Designing a minibinder against a Sphingopyxis flava polyketide cyclase

The target is a Sphingopyxis flava protein, or possibly one domain of it, annotated as polyketide cyclase / dehydrase and lipid transport.

Target sequence: MEPIVPPPSQQTVSRTFDTCRANTVQIVNGSIGITPIVPLALSGDGHERALAIADSAEMAVWRLNHGQAPMIKGAHLQLVYAEGEAEIQGICSWEILVPLGDAEVTVEYAIRFRPGWNLIRNRIVDFIESWSGAYQETYMIIDTVGVLPEDVAWFSQ

Starting binder: LKKYHISSKDFDKLMEILDDYPKTGDDFEELVEELKKVFKDKEEFFEVIKDSGGNIYEIAAIIKAPD

A model of the two together, with the target as the first chain:
């Protein structure tokens, strides 16, 4: 039986994070690959369950339903394997059209990848309802954390 | 919805073990069994980790970007 080794990543820091049209976000070592290595499966070969890392059950429900539940302020977290050191720093803002006119969306990045597993936190600071039942984040902070926050738990369906 | 709390200390130990995972050459199922031995009160949690895979949420989900 061959050992389980992560495949070479086809997803890089730049392909993931170099999306800000304003020149306000700096990326260091954008060619570094990032990938998960743990298979997504539930009891055999199906994908019947997902795992959410969040600071509340409501945030976890929102994540586990792919954003189909009412949005809530709070944090959700993800584990990301990095093949080397990389950094994403800066603030990106842009405008979106909603029924009542323009709204501004802001994302703050403070990500420093280290070789190995990294814990990435996405804090939803603010959001709007763009139309009935549809929500859009308007302020997010995305950073790496070195210590698992005490108010964070792991949730499964 | 099932909830699993992992202390910061246990999380640090988990991450240290996972960082060495490719170097040992052990298969994933053996890794899970070793984790269960180290964290005896969290067996169900590690079965969920095994079943959910490491790609819990697409990496793109940690980024919002303009179109």
């Amino acid at each position: 039986m061959e050992p389980i080794v992560p495949p070479p990543s086809q997803q890089t820091v730049s392909r993931t994070f170099d999306t800000c049209r304003a020149n306000t976000v700096q990326i260091v070592n954008g060619s570094i690959g990032i990938t998960p290595i743990v298979p997504l499966a539930l009891s055999g070969d199906g994908h019947e369950r997902a795992l959410a890392i969040a600071d509340s059950a409501e945030m976890a429900v929102w994540r586990l339903n792919h954003g189909q539940a009412p949005m809530i302020k709070g944090a959700h977290l993800q584990l990301v394997y990095a093949e080397g050191e990389a950094e994403i720093q800066g603030i990106c803002s842009w405008e979106i059209l909603v029924p009542l006119g323009d709204a501004e969306v802001t994302v703050e990045y403070a990500i420093r990848f280290r070789p190995g597993w990294n814990l990435i936190r996405n804090r939803i600071v603010d959001f709007i309802e763009s139309w009935s039942g549809a929500y859009q984040e308007t302020y997010m902070i995305i950073d790496t954390v070195g210590v698992l926050p005490e108010d964070v738990a792991w949730f499964s369906q | 919805l099932k909830k699993y709390h992992i202390s910061s200390k246990d999380f640090d130990k988990l991450m240290e073990i996972l960082d060495d995972y490719p170097k040992t050459g052990d298969d994933f199922e053996e890794l899970v069994e070793e984790l269960k031995k180290v964290f005896k009160d969290k067996e169900e949690f590690f079965e969920v980790i095994k079943d959910s895979g490491g790609n819990i949420y697409e990496i793109a989900a940690i980024i919002k970007a303009p179109d």

Every structure and every change in binding described here is a computer prediction, not a measurement.

1. What does p.His5Lys/p.Ser52Gln/p.Asn55Phe do for a starting binder that the model cannot place reliably? Computed binding goes up sharply, and this design becomes the reference. Lys5 hydrogen-bonds to the target backbone at Glu150 and Val152, while Gln52 grazes target Glu2 and Arg49. Phe55, in the binder's fourth helix, rests on target Ile37, Leu51, Leu79 and Trp154. Covering that hydrophobic patch plausibly anchors the binder, though this round cannot apportion the credit.

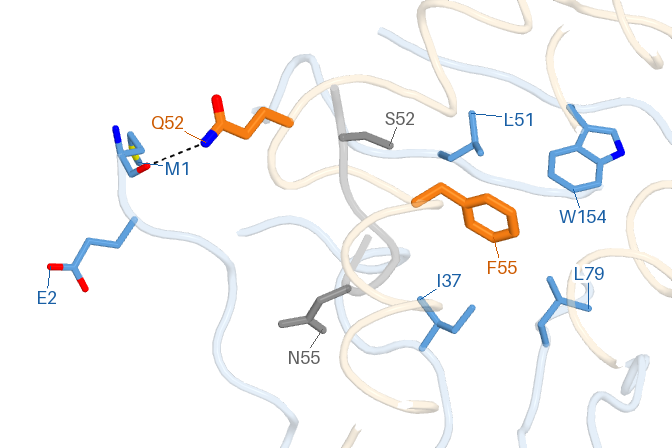
Binder p.Asn55Phe/p.Ser52Gln near target Glu2, Ile37, Leu51, Leu79 and Trp154, with old side chains gray, new ones orange and target residues blue. Throughout, dashed lines are the polar contacts of just the one model drawn; the text goes by what most predictions agree on, which may be fewer bonds.

2. How does p.Leu18Ile/p.Phe55Tyr/p.Glu58Gln fare, given that Leu18 in the first helix skims target Trp117, Phe55 covers the hydrophobic patch, and Glu58 lies lightly against target Ile4 and Ile37 to Pro39? The calculation disfavors it. The binder shifts, and although Ile18 packs against Trp117, Tyr55 only brushes Leu79 and Gln58 only Ile4. Tyrosine's hydroxyl may suit the nonpolar patch poorly.

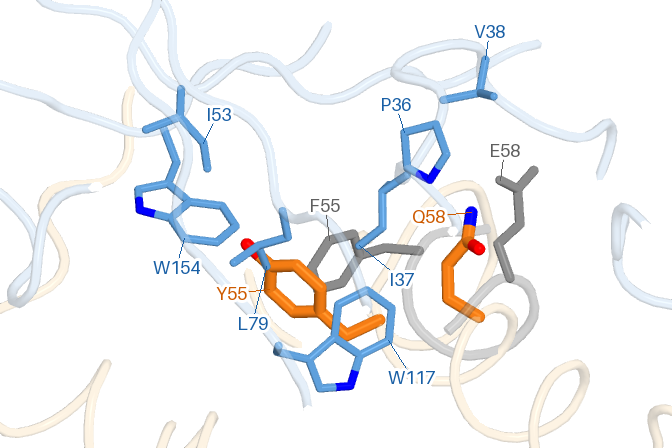
Binder p.Phe55Tyr/p.Glu58Gln near target Ile37, Val38, Leu79 and Trp154.

3. What about p.Leu1Gln/p.Lys3His/p.Phe55Gln, which alters Phe55 along with the binder's N-terminus? Leu1 lies on target Ala60, Val61, Leu64, Phe155 and Gln157, and Lys3 on target Ala153 and Phe155. The variant is far less likely to bind, by the model, and has no dependable placement. Polar side chains at several sites of nonpolar packing probably cost too much together.

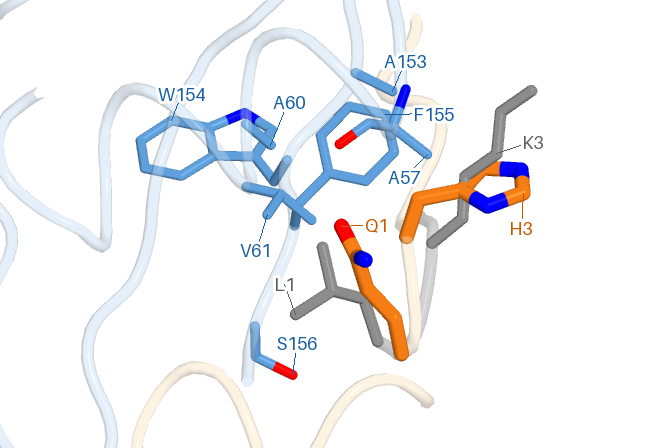
Binder p.Leu1Gln/p.Lys3His near target Ala60, Val61, Ala153 and Phe155.

4. Next comes p.Lys3Trp/p.Phe45Val/p.Glu58Met: what follows when Lys3 on target Phe155, the third helix's Phe45 on target Trp154, and the loosely engaged Glu58 all change? The combination is predicted to be severely damaging. No convincing complex emerges, so contacts cannot identify the cause, though valine may be too short to reach Trp154.

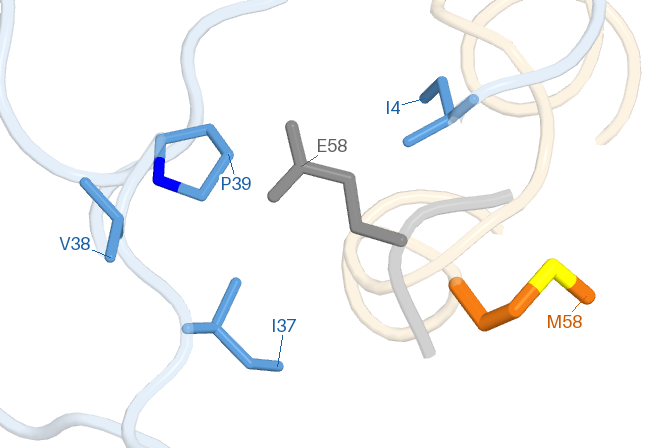
Binder p.Glu58Met near target Ile4, Ile37, Val38 and Pro39.

5. How does the fourth helix respond to p.Phe55Asn/p.Glu58Leu/p.Ile59Val, where Phe55 holds the patch, Glu58 skims target Val38, and Ile59 rests on target Ile37 and Trp117? Computed binding goes down. In a shifted pose Leu58 meets target Leu40 and Trp117, but neither Asn55 nor Val59 keeps a lasting contact. Binder Lys2 also approaches the like-charged target Arg49. The lost hydrophobic packing probably outweighs what leucine adds.

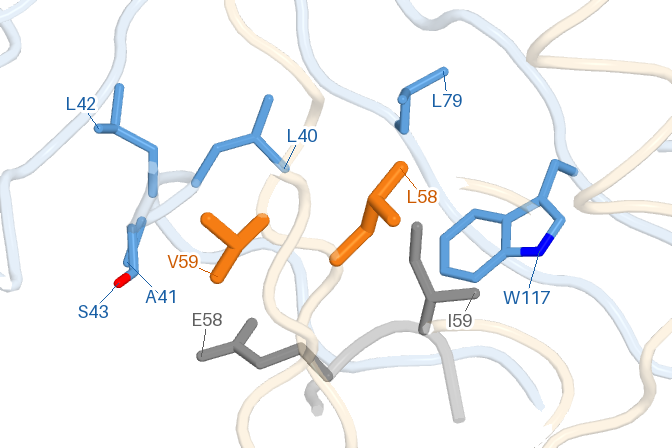
Binder p.Glu58Leu/p.Ile59Val near target Leu40, Leu79 and Trp117.

6. What is the effect of removing a hydroxyl with p.Tyr4Phe? Tyr4, in the binder's strand, forms a backbone-to-backbone hydrogen bond with target Trp154 and packs against it. The substitution is predicted to be advantageous and joins the reference. Phe4 keeps both interactions, while binder Glu29 gains a hydrogen bond to the backbone of target Met1 and Leu1 leaves target Ala60. The local contacts do not explain the gain, though a less polar ring may be easier to bury.

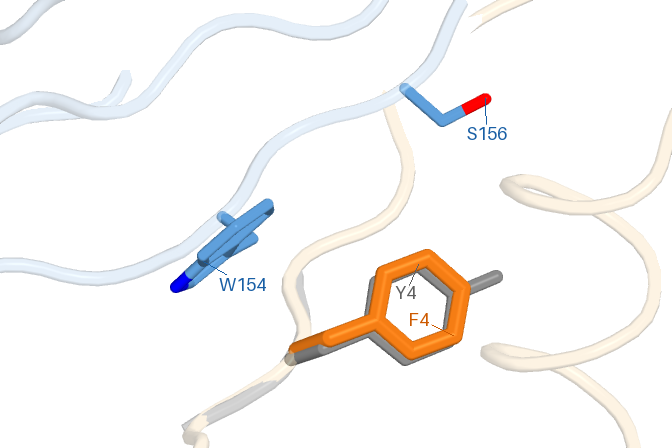
Binder p.Tyr4Phe beside target Trp154 and Ser156.

7. Ala61, in the fourth helix, only just reaches target Val5 and Pro8, so what does the larger side chain of p.Ala61Leu bring? The result is expected to be a much weaker binder. Leu61 lands on target Leu51 and Trp154 as the binder moves, and Phe55 loses Leu51. Leucine probably lacks room in the original arrangement.

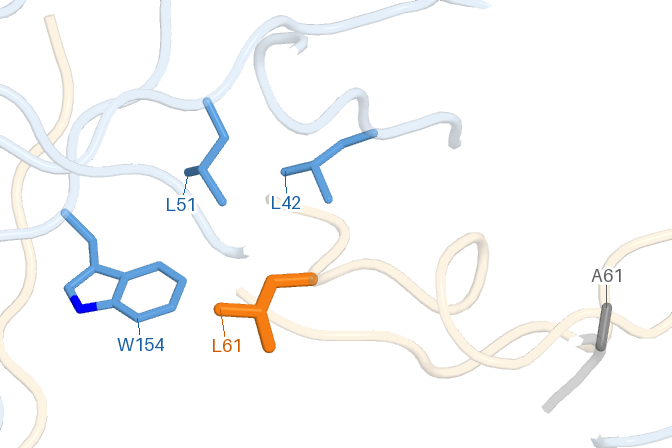
Binder p.Ala61Leu near target Leu42, Leu51 and Trp154.

8. Where does p.Lys3Leu/p.Leu18Phe/p.Lys23Glu lead, with Lys3 on target Ala153 and Phe155, Leu18 now against target Trp117, and Lys23 at the edge of target Tyr81? The calculation strongly disfavors it and finds no reliable pose. Crowding at position 18, the charge lost at 3 and the charge reversed at 23 are all possible causes.

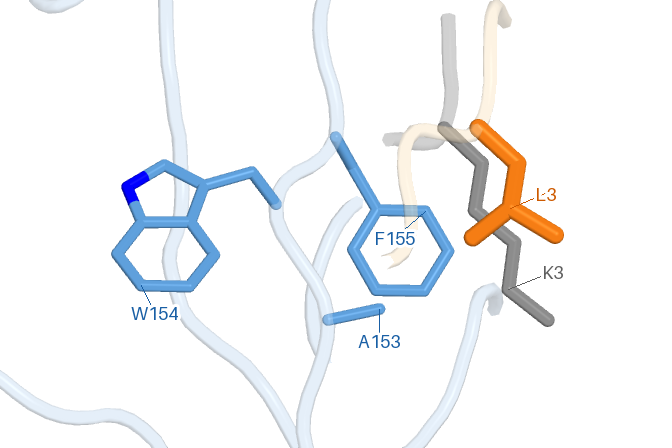
Binder p.Lys3Leu beside target Ala153, Trp154 and Phe155.

9. And p.Lys3Ile/p.Ser8Asp/p.Gln52Glu/p.Glu58Gly? Lys3 packs as before, Ser8 grazes target Val147 and Leu148, and Gln52 grazes target Ser43. In the current reference, Glu58 rests on target Ile37 and Val38 and hydrogen-bonds to the Val38 backbone. Computed binding goes down steeply, leaving the binder's position uncertain. Glycine cannot supply that side-chain bond and tends to loosen helices, but the other substitutions may contribute too.

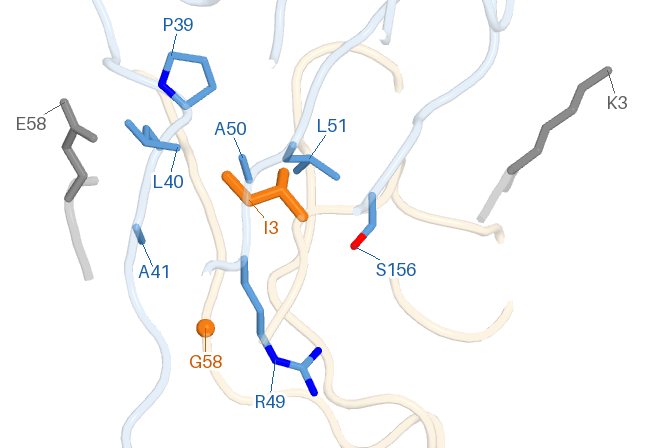
Binder p.Lys3Ile/p.Glu58Gly with target Pro39, Leu40, Arg49 and Leu51.

10. What becomes of p.Lys3Glu/p.Val48Ala/p.Asp51Pro/p.Phe55Gln, which changes Lys3 on target Phe155, Val48 on target Ser156, the loop residue Asp51 on target Arg49, and Phe55 on the patch? It is predicted to be highly damaging. Glu3 and Pro51 keep their predecessors' partners, but Ala48 scarcely reaches Ser156. As the binder shifts, Gln55 moves to target Ile37 and Val38, bonding to the latter's backbone. Leaving the patch is a plausible cause, though not an isolated one.

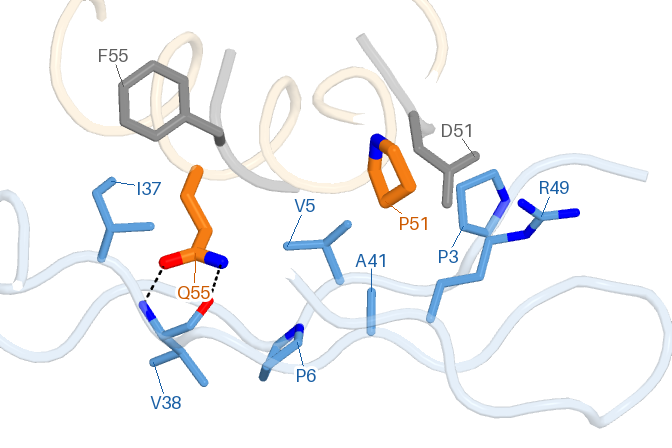
Binder p.Phe55Gln/p.Asp51Pro near target Ile37, Val38 and Arg49.

11. How is p.Leu1Phe/p.Lys5Val/p.Phe45Trp received? Leu1 touches target Ala57, Phe155 and Gln157, Lys5 bonds to the target backbone at Glu150 and Val152, and Phe45 leans on target Trp154. By the model, this variant is much less likely to bind, and no trustworthy pose appears. Valine's side chain cannot donate hydrogen bonds, and the larger residues may crowd their sites.

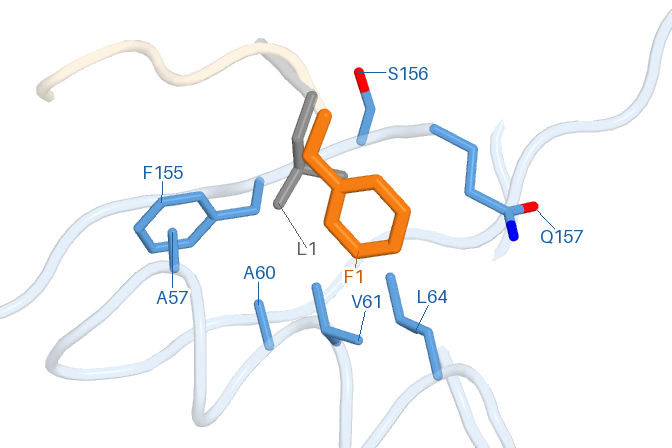
Binder p.Leu1Phe near target Ala57, Val61, Phe155 and Gln157.

12. What does p.Glu58Met do alone, replacing the glutamate that lies on target Ile37 and bonds to the Val38 backbone? It is expected to be a weaker binder. The pose changes, with Met58 settling on target Leu79 and Trp117 and binder Ile62 leaving Ile37. This suggests that a polar tip at position 58 helps hold the helix in register.

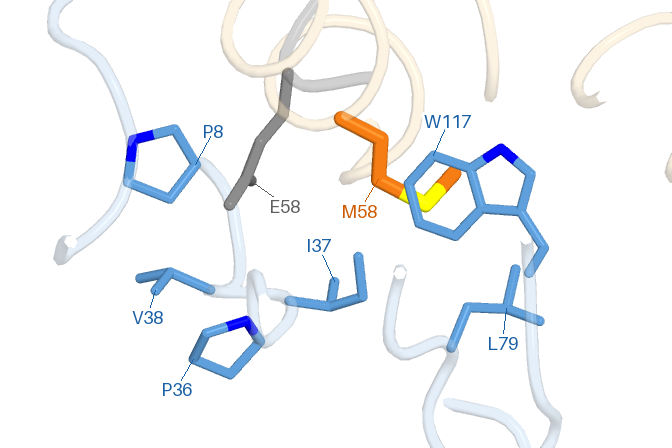
Binder p.Glu58Met near target Ile37, Val38, Leu79 and Trp117.

13. Phe11, in the first helix, nestles among target Leu119, Leu148 and Trp154. What happens with the bigger ring of p.Phe11Trp? Computed binding goes down heavily, and the model can no longer dock the binder with confidence. The pocket probably fits phenylalanine too closely to admit an indole.

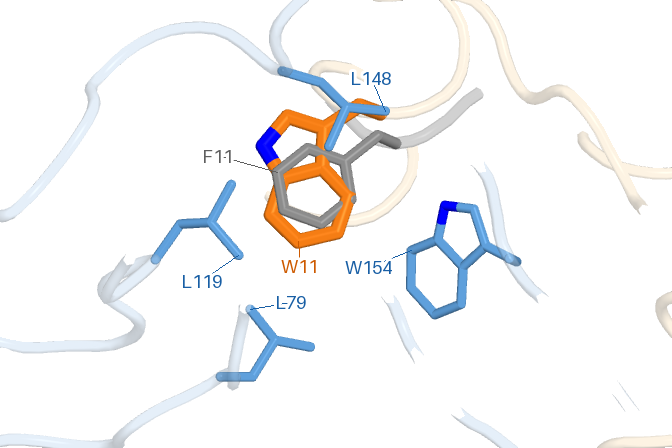
Binder p.Phe11Trp among target Leu79, Leu119, Leu148 and Trp154.

14. What does p.Gly53Trp do at a loop glycine that brushes target Leu40 and Ala41? It is predicted to be tolerated, with essentially no change, and the reference stays as it is. The binder repositions so that Trp53 lies on target Leu79 and Trp117, while Phe55 loses Leu51 and Leu79. One set of hydrophobic contacts seems simply to replace another.

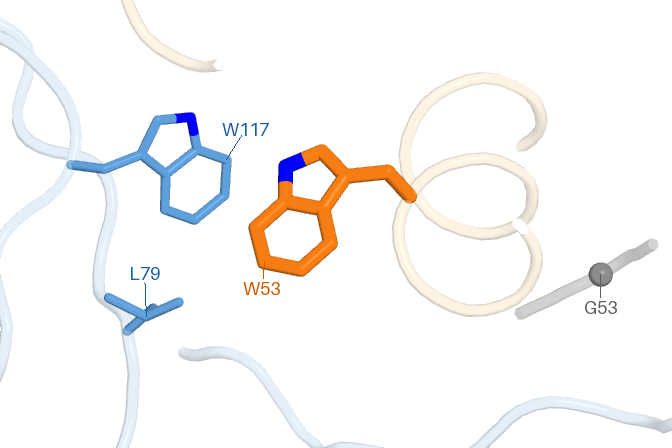
Binder p.Gly53Trp beside target Leu79 and Trp117.

15. What comes of p.Asp19Asn/p.Asp27Tyr/p.Glu29Val/p.Glu58Gln? Asp19, Glu29 and Glu58 hydrogen-bond to the target backbone at Trp117, Met1 and Val38 respectively, while Asp27 has no regular partner. The calculation favors this set, and it becomes the reference. Asn19 keeps its bond and adds packing on Trp117, Gln58 keeps its bond and its contact with target Ile37, and Tyr27 and Val29 make no stable target contact. Amides can donate to backbone carbonyls, and shedding negative charge may suit this acidic target, but no single substitution can be credited.

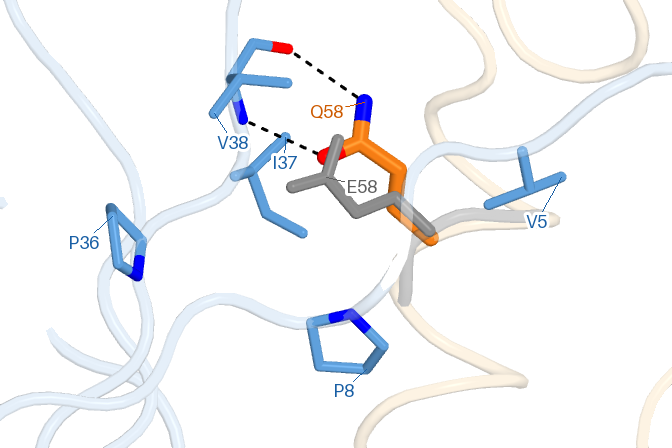
Binder p.Glu58Gln near target Pro36, Ile37 and Val38.

16. With Leu18 resting on target Trp117, how does an aromatic ring fare in p.Leu18Tyr? It is predicted to be very damaging. Tyr18 still touches Trp117, but the binder moves, pulling its Met15 off Trp117 and its Phe55 off target Leu51 and Leu79. The site seems sensitive to shape, which would also fit the designs carrying isoleucine or phenylalanine here.

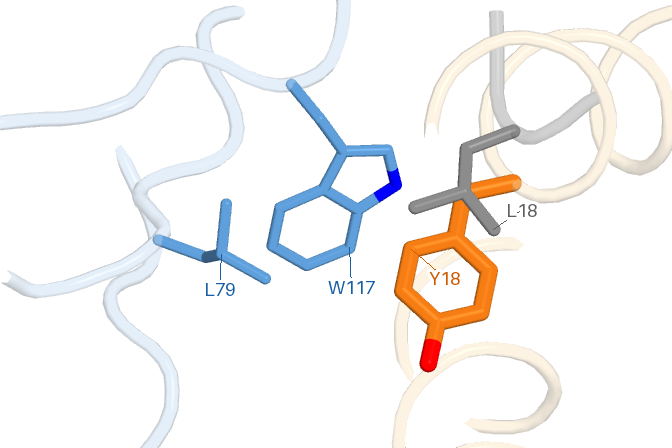
Binder p.Leu18Tyr beside target Leu79 and Trp117.

17. What does p.Asp51Pro do by itself, now that Asp51 has no consistent target contact? Computed binding goes up, and the substitution is carried forward. Pro51 packs against target Arg49, binder Gln52 gains a backbone hydrogen bond to that arginine, and Ala61 meets target Pro7, although binder Leu14 and Ile59 lose some packing. Proline may stiffen the loop in a useful shape, so the loss in round 10 probably came from its companions.

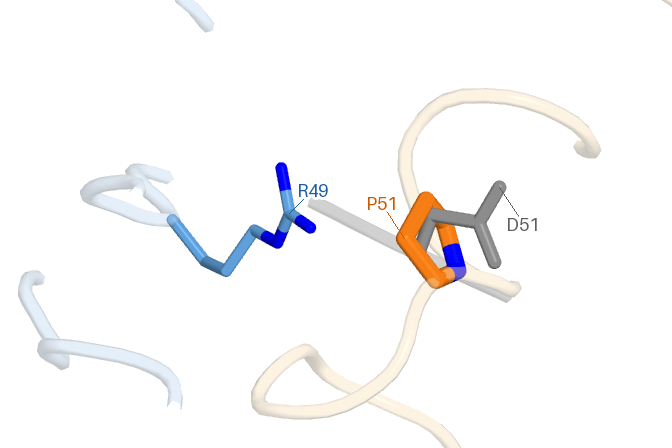
Binder p.Asp51Pro beside target Arg49.

18. And p.Phe55Gln on its own, replacing the ring that lies on target Ile37, Leu51, Leu79 and Trp154? The variant is expected to be a far weaker binder. Gln55 finds no lasting partner, the pose shifts, and binder Pro51 and Gln52 come away from target Arg49. Phe55 appears to be a hydrophobic anchor, consistent with the decline of every design that puts tyrosine, asparagine or glutamine in its place.

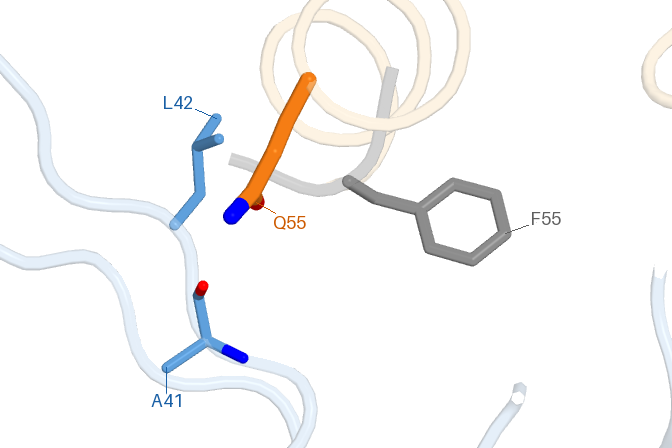
Binder p.Phe55Gln near target Ala41 and Leu42.

The best design is the reference from round 17, which combines the substitutions of rounds 1, 6, 15 and 17. It has a confidently modelled interface and is predicted to bind far better than the start.

Final binder: LKKFKISSKDFDKLMEILNDYPKTGDYFVELVEELKKVFKDKEEFFEVIKPQGGFIYQIAAIIKAPD

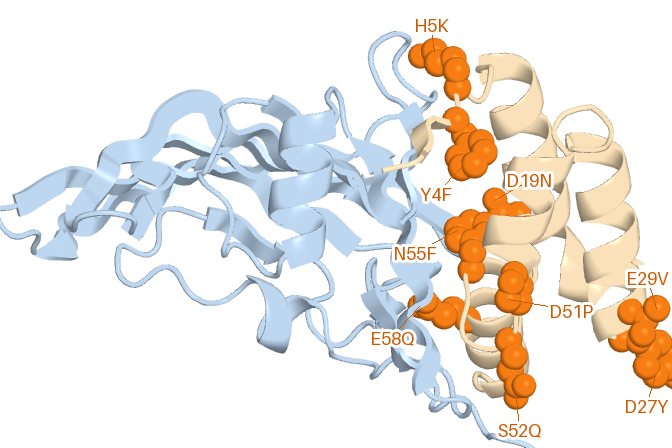
The final complex, with the target pale blue, the binder pale orange and side chains that differ from the start as orange spheres.

What does this target want from a binder? The predictions favor a short strand pairing with the target backbone at Trp154 and Ser156 through binder Phe4 and Lys2. Around it, Leu1 and Lys3 lie on target Phe155, and Lys5 donates hydrogen bonds to the backbone of target Glu150 and Val152. Every design replacing Lys3 fares much worse in the model, though that position is never changed alone.

They also favor a closely fitted hydrophobic core, with binder phenylalanines at 4, 11, 45 and 55 around target Trp154, and binder Met15, Leu18, Ile59, Ile62 and Ile63 against target Trp117. At the rim, the preferred design has amides at 19 and 58 bonding to the target backbone, and a proline at 51 against target Arg49.

The calculations argue against polar groups at binder position 55, methionine at 58, and extra bulk at 11, 18 or 61. New hydrophobic contacts bring no predicted gain here when they pull Phe55 off its patch.